Reading an antibody interface, edit by edit

The target is an acyltransferase, or one domain of it: MRVKISILYSWLVKVTTFLLPNIPLFMRFRGFLYSLMMKSCGRNFQITSTAVLNSLSGLEVGNNVYIAHHTVVIGIDIRIGDEVIVGPNCIISSGNHTFLNNSYRYGKSLRRPVKIGAGSWIAGNCSVLGGSILPERSILGAGAVLNKKYEEADGLYGGIPAVFIKKMR

The starting binder is an antibody Fv: VH: QLQLQESGPGLVKPSETLTLTCTVSGGEVLKTFKYHVWIRQPPGKGLEWIGHIRFSGTVNYNPSLKSRVTVSVDTSKNQFSLKLNSVAATDTALYYCARTEDLDFQDTIAIWGQGTLVTVSS VL: QSALTQPASVSGSPGQSITISCTGTSSFDIDDDYISWYQQHPGKAPELMIYKDNERPSGVSDRFSGSKSGNTASLTISGLQAEDEADYYCSSTDSSGTEVFGGGTKLTVL

Predicted starting complex, target first:
């Protein structure tokens, strides 16, 4: 029930703020309205009019986070650390469907938490799948699909599936 | 090492307001994704979760206490507090403050204060 | 009454294994929650023994293990020792961070 209410509220925020231009003042205002039903949200949450937060009740966002155009965040166990930039046209998803009655439609969803480490940058057109961890101060390169828990901070990760490419510092 | 210490009155009269403060040392009271929690234990009885506050100021309370309880943070004093209105004898308990740790992506109550006994009596 | 039911007491002899159950009432489903277990010796604050249903924090003996199946979680203590005599509490944490404690179980080592 709380999840369904947060879905309706998220839709309401998106619809009512859609025409506000994506400048920092209005992006912070939109972020603030979303934060009212989020599990937790830090200061200065900036989000564009075209981004989609499917549900809010299980979404945690740190301070000074930015979510760019057309990015979709789906699921209830998602943490986005401080000073993260999520690039445009990304998908961040925390769940898996399971098989029941000859279909993935009917199975119970598995909880697959997602964590984006503080100071990281998810470049455009990335997919972050359930159970994934992007470490702190790391880059997920454009077009990558992250499907694992990584531990090495300050790294460049990329590819399909994403792998460690190099240390950045 | 991070430590928590409760402080407040040991005796409160019925119908008055109980205020307890938890002082954080060895770390900051506000830390991203951390919860600060109040738990109580009546004499000879089990643990009862009262409520928590997250770094963002978001609060959740035990539904049975929600109408009487307020939890808050004071960053200038590195403290968080519990306010319980209109106390009765049934509110006599050992009150703990506690803090979560991020244990494998889940915040779990891992750091406990020593507890402070509060007696409600006229 | 707590929404999590634990037995009031459990006993065992040194070296044996014992299990403490924690079951949600008919109106309280723990399937989507994380279960934690706490040990409390007399006069002391509780100490975390198990989190996320079956994980041990650093410093907790591998004699302690947790599991969850259906609407019942279990704490198992193998190789029972005298110092294991204490009160044990389960707790259920939902996705919003709201918690409920079980009524507690007194473990006696014979």
């Amino acid at each position: 029930m709380r999840v369904k209410i947060s879905i309706l509220y998220s839709w309401l925020v998106k619809v009512t703020t859609f025409l506000l231009p994506n400048i920092p003042l209005f992006m912070r205002f939109r972020g603030f309205l979303y934060s009212l039903m989020m599990k937790s949200c830090g200061r200065n949450f900036q989000i564009t009019s075209t981004a989609v937060l499917n549900s809010l009740s299980g979404l945690e966002v740190g301070n000074n986070v930015y979510i760019a155009h057309h990015t979709v965040v789906i699921g209830i166990d998602i943490r986005i650390g401080d000073e993260v930039i999520v690039g445009p046209n990304c998908i961040i998803s925390s769940g898996n469907h399971t098989f029941l009655n000859n279909s993935y439609r009917y199975g119970k969803s598995l909880r697959r938490p997602v964590k984006i480490g503080a100071g990281s940058w998810i470049a455009g057109n990335c997919s972050v799948l359930g159970g994934s961890i992007l470490p702190e101060r790391s880059i997920l390169g454009a077009g990558a699909v992250l499907n694992k828990k990584y531990e090495e901070a300050d790294g460049l990760y990329g590819g399909i599936p994403a792998v460690f490419i190099k240390k950045m510092r | 090492q991070l430590q928590l210490q409760e402080s407040g009155p040991g005796l409160v009269k019925p119908s008055e307001t109980l205020t307890l403060t938890c002082t954080v040392s060895g770390g900051e009271v506000l830390k991203t994704f951390k919860y600060h929690v109040w738990i109580r234990q009546p004499p000879g009885k089990g643990l009862e979760w009262i409520g928590h506050i997250r770094f963002s100021g978001t609060v959740n309370y035990n539904p049975s206490l929600k109408s009487r309880v307020t939890v808050s943070v004071d960053t200038s004093k590195n403290q968080f507090s519990l306010k319980l209105n209109s106390v009765a004898a049934t509110d006599t308990a050992l009150y703990y403050c506690a803090r979560t740790e991020d244990l494998d992506f889940q915040d779990t109550i891992a750091i406990w204060g020593q507890g402070t006994l509060v007696t409600v009596s006229s | 009454q707590s929404a999590l039911t634990q037995p009031a007491s459990v006993s065992g002899s040194p070296g044996q294994s014992i299990t403490i159950s924690c079951t949600g009432t008919s109106s309280f489903d723990i399937d989507d929650d994380y279960i934690s277990w706490y040990q409390q010796h007399p006069g002391k604050a509780p100490e975390l023994m198990i989190y996320k249903d079956n994980e041990r924090p650093s410093g907790v003996s591998d004699r302690f293990s947790g599991s969850k199946s259906g609407n019942t979680a279990s704490l198992t203590i193998s190789g029972l020792q005298a110092e294991d005599e204490a009160d044990y509490y389960c707790s259920s944490t939902d996705s919003s961070g709201t918690e409920v404690f079980g009524g507690g179980t007194k473990l006696t080592v014979l």

All structures and binding effects here are computed, not measured, and may be mistaken.

Is H:Asp102 to Glu an upgrade? (H: and L: mark the binder's heavy and light chains, target residues have no prefix, and each chain is numbered sequentially.) Yes, a predicted upgrade, and it is carried forward. Either acid in this CDR-H3 position forms salt bridges with the target's Arg79 and Lys115. Glutamate's extra methylene may let it reach them more comfortably, and H:Phe105 also gains contact with Lys149.

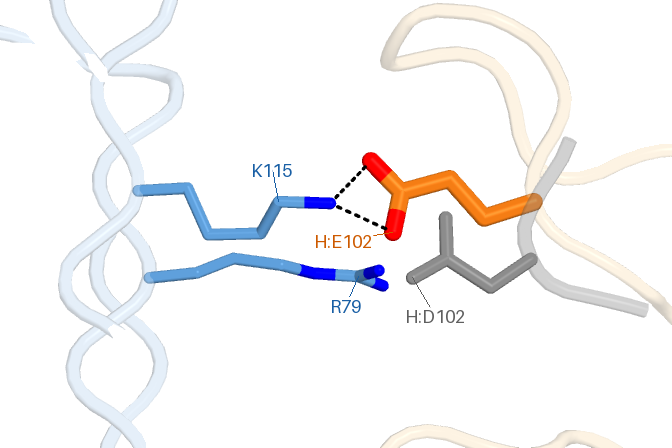
H:Asp102 to Glu beside Arg79 and Lys115, with the old side chain gray, the new one orange and target residues blue. Dashes in these pictures mark polar contacts in a single prediction; the discussion ignores those that don't recur across predictions.

Is H:Phe55 to Met expected to increase affinity? No, a large decrease is expected. The CDR-H2 phenylalanine rests against Gly42, while the methionine variant cannot be placed reliably on the target. Glycine leaves its backbone exposed, and a flat ring probably covers that surface better than a flexible chain.

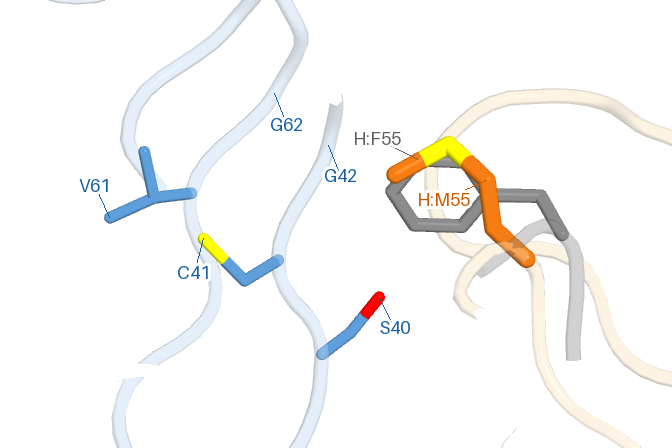
H:Phe55 to Met, near Ser40, Cys41 and Gly42.

Would H:Thr58 to Asp with H:Asp107 to Gln be worth keeping? No, predicted binding declines sharply. H:Thr58 only grazes Lys39, whereas H:Asp107 forms a salt bridge with Arg79 despite sitting near the like-charged Glu60. Neutral glutamine would give up that bridge, a plausible cost, but the variant has no dependable bound structure to check.

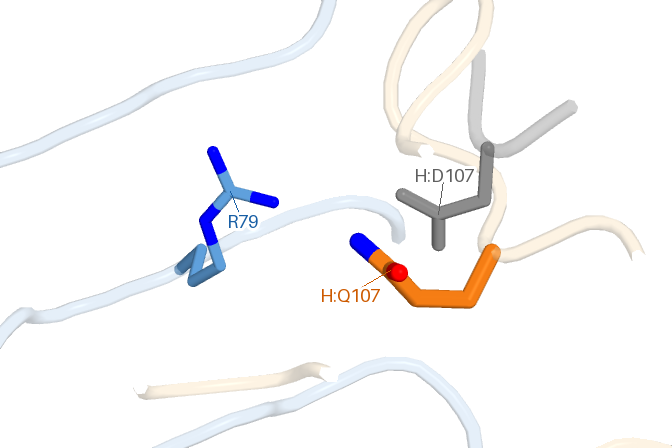
H:Asp107 to Gln, shown with Arg79.

Does combining H:Thr32 to Tyr and H:Arg54 to Gln outperform the best design so far? No, it is predicted to underperform badly. H:Thr32 hydrogen-bonds to Asp82, and H:Arg54 to the backbone of Lys39, though close to that lysine's positive charge. The variant finds no convincing fit. Tyrosine may be too bulky for threonine's place, but either edit could be responsible.

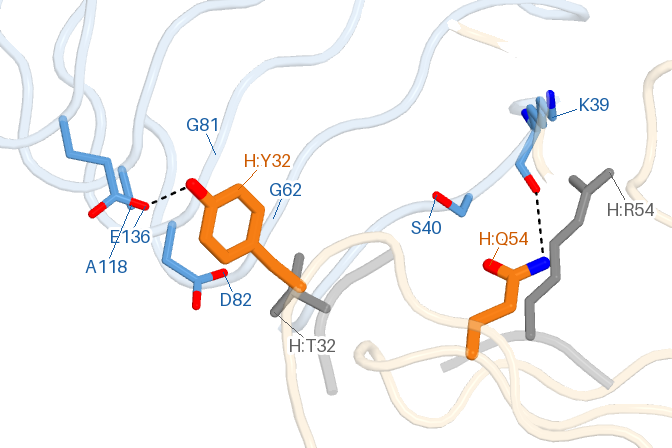
H:Thr32 to Tyr and H:Arg54 to Gln, with Lys39, Ser40 and Asp82.

Do L:Asp32 to Trp and L:Ser95 to Gln make a stronger binder or a weaker one? A far weaker one, by prediction. L:Asp32 has a salt bridge with Lys108 and a backbone hydrogen bond to Arg111, and L:Ser95 has a backbone hydrogen bond to Lys39. The variant's placement is uncertain, so lost charge pairing and crowding by larger side chains are only likely explanations.

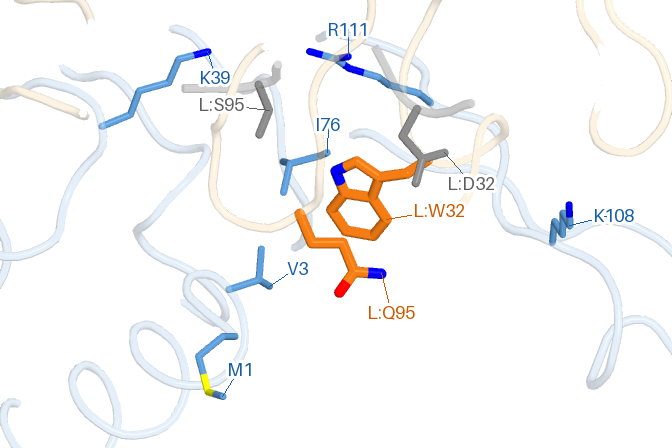
L:Asp32 to Trp and L:Ser95 to Gln, with Lys39, Lys108 and Arg111.

Is the variant with H:Phe105 to Val and L:Ser96 to Trp worse at binding? No, it is predicted to be better, and both edits are carried forward. H:Phe105 lies across Pro113, Val114, Lys115, Ile133 and Lys149, of which valine keeps only Pro113. In CDR-L3, however, a serine that just brushes Arg2 and Lys39 becomes a tryptophan pressed against Arg2, Met37, Lys39 and Ser57. The broad indole may more than repay what valine gives up, though this trial does not separate them.

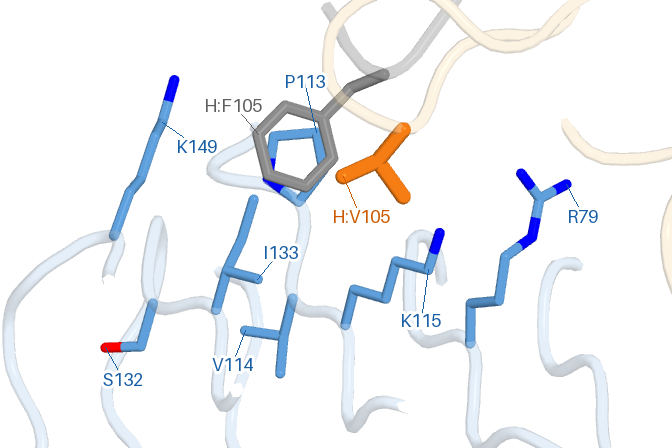
H:Phe105 to Val, near Pro113, Val114, Lys115, Ile133 and Lys149.

Is H:Phe33 to Pro an upgrade? No, a large predicted downgrade. This CDR-H1 ring covers Glu60, Val61, Arg79, Ile80 and Gly81, mostly strand residues. With proline, no trustworthy complex emerges. Proline offers much less surface and restricts the backbone, so it may both uncover the patch and reshape the loop.

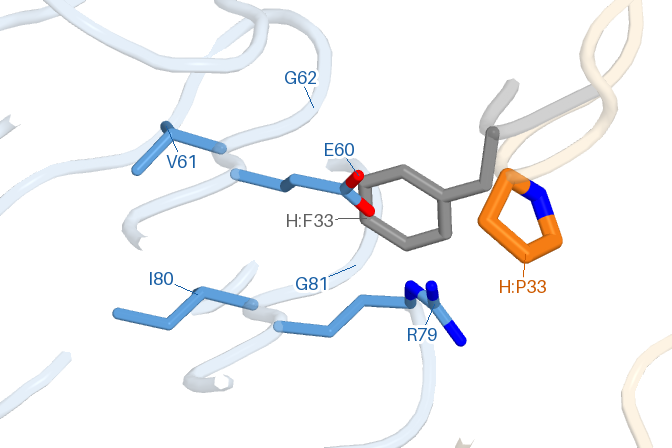
H:Phe33 to Pro, with Glu60, Val61, Arg79, Ile80 and Gly81.

Are L:Tyr34 to Phe and L:Ser95 to Gly expected to increase affinity? No, a steep decrease is expected. Either ring leans on Arg111. L:Ser95, which now hydrogen-bonds to Ser57 and touches Ile76, gives way to a glycine that hardly reaches Arg2. H:Phe33 also loses Val61, and L:Trp96 loses Met37. Glycine may loosen CDR-L3, although the missing tyrosine hydroxyl could matter too.

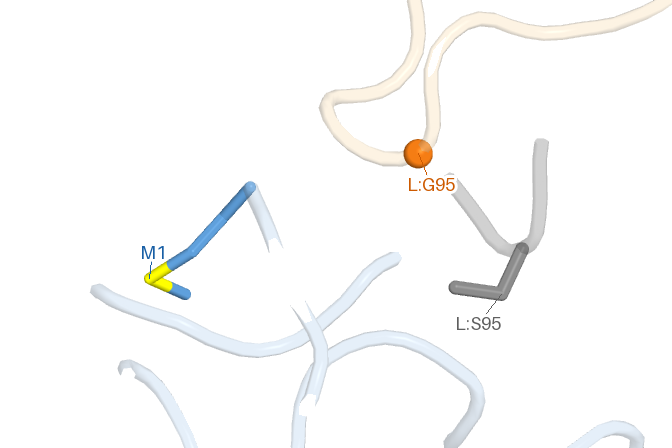
L:Ser95 to Gly near Met1, with the old binder laid onto the new pose.

If H:Asp104 to Tyr and L:Tyr34 to His were adopted, would they be worth keeping? No, modelled binding falls a long way. H:Asp104 forms a salt bridge with Lys149, which tyrosine cannot replace, and histidine would offer Arg111 a smaller, more polar ring. Either could hurt, but the variant's position on the target is too doubtful to tell.

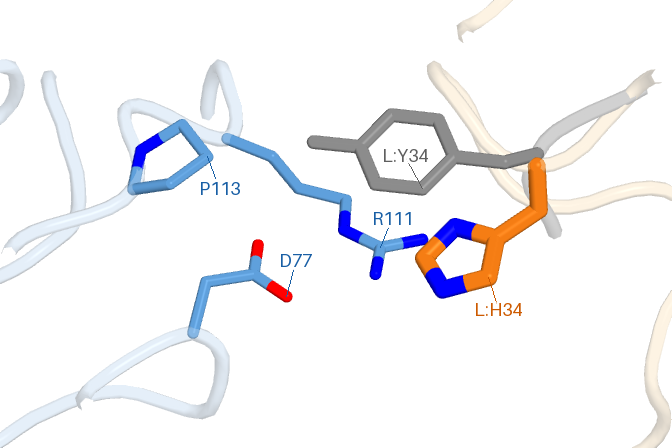
L:Tyr34 to His with Asp77, Arg111 and Pro113, the variant laid onto the earlier design's pose.

Is it fair to say that H:Tyr35 to Asp with L:Trp96 to Asp outperforms the best design so far? No, it is predicted to fall far short. H:35 makes no lasting target contact before or after, while aspartate at L:96 loses the tryptophan's whole patch. H:Arg54 also lets go of Lys39, and H:Phe55 of Gly42, though H:Thr32 gains a hydrogen bond to Asn63. An acid might seem suited to Arg2 and Lys39, yet this patch appears to prefer a broad ring.

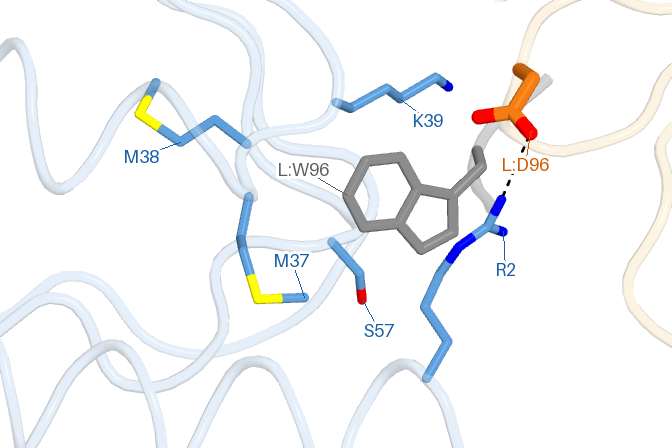
L:Trp96 to Asp, with Arg2, Met37, Lys39 and Ser57.

Which better describes H:Asn60 to Arg with H:Glu102 to Asp, a stronger binder or a weaker one? A weaker one, as computed. H:60 merely swaps a glancing contact with Arg2 for one with Met38. The shorter acid at H:102 keeps its salt bridge with Lys115, but stops packing against it and loses Arg79. That agrees with the first trial's preference for glutamate, although the new arginine may contribute.

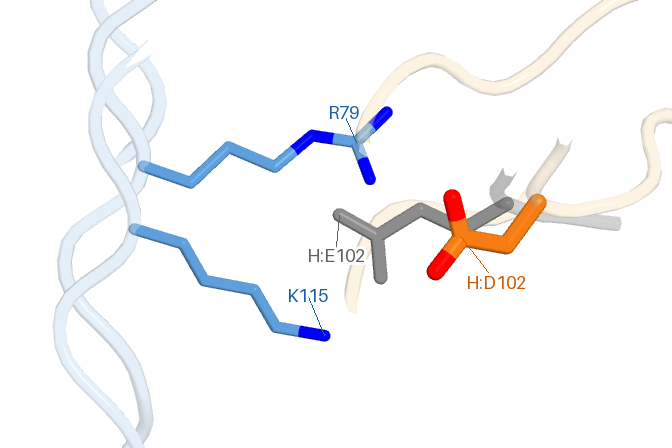
H:Glu102 to Asp, beside Arg79 and Lys115.

Is the variant with H:Phe33 to Glu and L:Trp96 to Asp worse at binding? Yes, it is predicted to be much worse. The edits remove the rings covering the Val61 and Arg2 patches, and no credible bound arrangement remains. Besides the lost packing, glutamate at H:33 might be repelled by the target's Glu60.

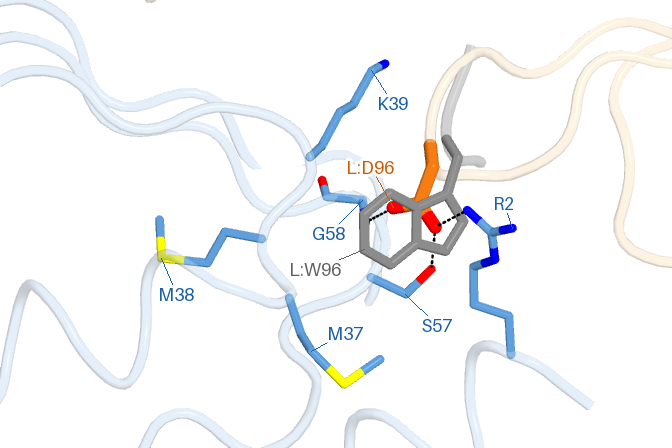
L:Trp96 to Asp, near Arg2, Met37, Lys39, Ser57 and Gly58.

Is H:Phe33 to Gln with L:Ser95 to Asp an upgrade? No, another large predicted downgrade. The ring on Val61 and Ile80 goes, as does the serine that bonds to Ser57, and the complex cannot be modelled with confidence. Glutamine is neutral, so the common problem at H:33 may be the missing ring, though the aspartate could also be harmful.

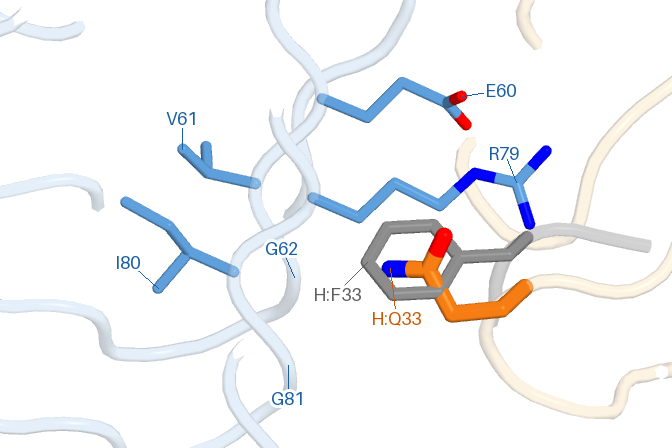
H:Phe33 to Gln, with Glu60, Val61, Arg79 and Ile80.

Are H:Arg54 to Asn and H:Val105 to Phe expected to increase affinity? Yes, an increase is expected, and both edits are carried forward. Phenylalanine again extends beyond Pro113 to Val114, Lys115, Ile133 and Lys149. Asparagine stops packing against Lys39 but keeps the hydrogen bond to its backbone, without bringing a positive charge. Nearby, H:Ser56 gains packing and a hydrogen bond to the backbone of Cys41. Together these gains seem to outweigh L:Trp96 losing Met37 and L:Lys52 approaching the like-charged Lys149.

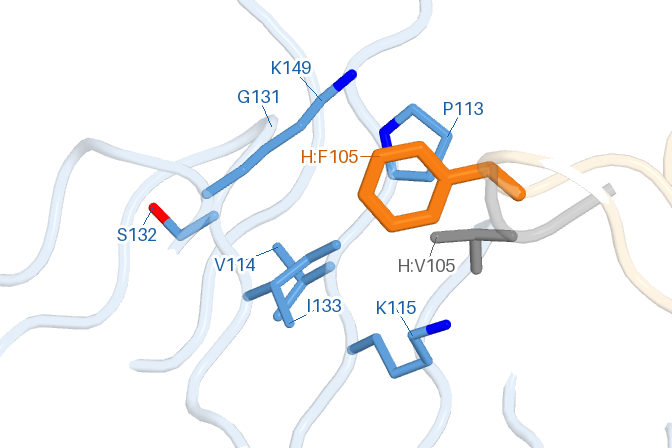
H:Val105 to Phe, with Pro113, Val114, Lys115, Ile133 and Lys149.

Would H:Phe33 to Glu and H:Phe105 to Glu be worth keeping? No, predicted binding drops heavily. The rings over Val61 and Ile80 and over Pro113 and Ile133 both become acids, and the variant has no reliable placement. Burying a carboxylate means stripping away its water, a cost that nearby Arg79 and Lys115 apparently do not repay.

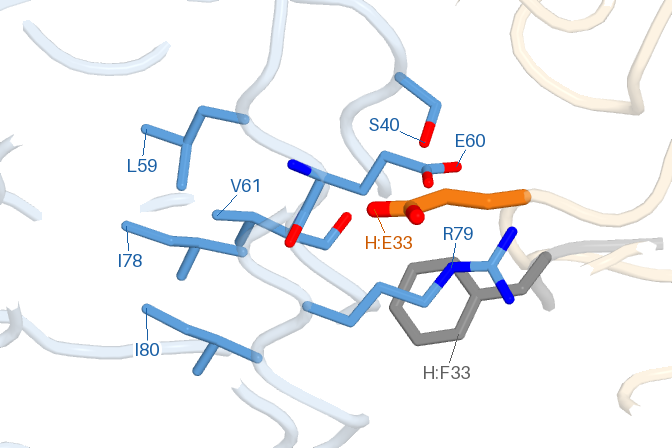
H:Phe33 to Glu with Glu60, Val61 and Arg79, the variant laid onto the earlier design's pose.

Does H:Phe55 to Val with H:Phe105 to Glu outperform the best design so far? No, it is predicted to underperform. Valine loses the ring's hold on Ser40, Cys41 and Gly42. Glutamate forms a salt bridge with Lys149 but packs only against Pro113. Elsewhere, new contacts form with Lys39 and Ser40, while H:Thr32 loses Asp82 and H:Phe33 loses Ile80. The gains seem too small to replace the aromatic packing.

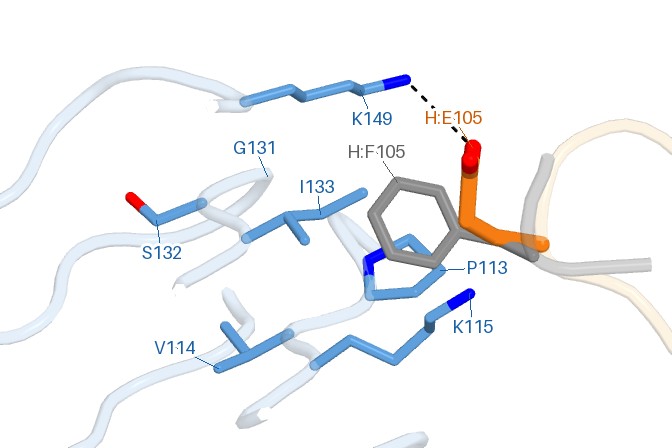
H:Phe105 to Glu, near Pro113, Lys115, Ile133 and Lys149.

The best design overall differs from the start by H:Arg54 to Asn, H:Asp102 to Glu and L:Ser96 to Trp. It is predicted to bind far better, with a confidently modelled interface: VH: QLQLQESGPGLVKPSETLTLTCTVSGGEVLKTFKYHVWIRQPPGKGLEWIGHINFSGTVNYNPSLKSRVTVSVDTSKNQFSLKLNSVAATDTALYYCARTEELDFQDTIAIWGQGTLVTVSS VL: QSALTQPASVSGSPGQSITISCTGTSSFDIDDDYISWYQQHPGKAPELMIYKDNERPSGVSDRFSGSKSGNTASLTISGLQAEDEADYYCSSTDSWGTEVFGGGTKLTVL

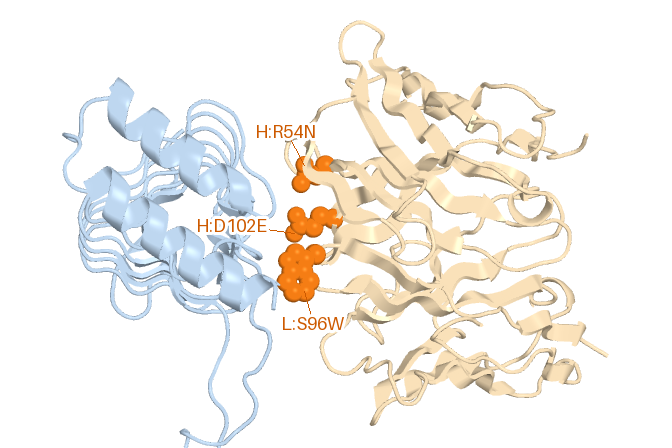
The whole final complex, with the target pale blue, the binder pale orange and side chains that differ from the start as orange spheres.

Against this target, the predictions favor broad aromatic side chains on separate patches: H:Phe33 over Val61 and Ile80, H:Phe55 along Ser40 to Gly42, H:Phe105 across Pro113 to Lys115 and Ile133, and L:Trp96 by Arg2, Val3 and Ser57. Single edits support the rings at H:33 and H:55, while the evidence for the others comes from pairs.

Around these rings, the predictions favor acids facing the target's basic residues, most clearly the longer H:Glu102 at Arg79 and Lys115. The best design also pairs H:Asp104 with Lys149, H:Asp107 with Arg79, and L:Asp31 and L:Asp32 with Lys108. It keeps L:Tyr34 against Arg111 and small hydrogen-bonding residues at H:32, H:54, H:56 and L:95. The changes to avoid, on these predictions, are trading the rings for acids, removing salt-bridging charges, and replacing L:Ser95 with glycine or something larger.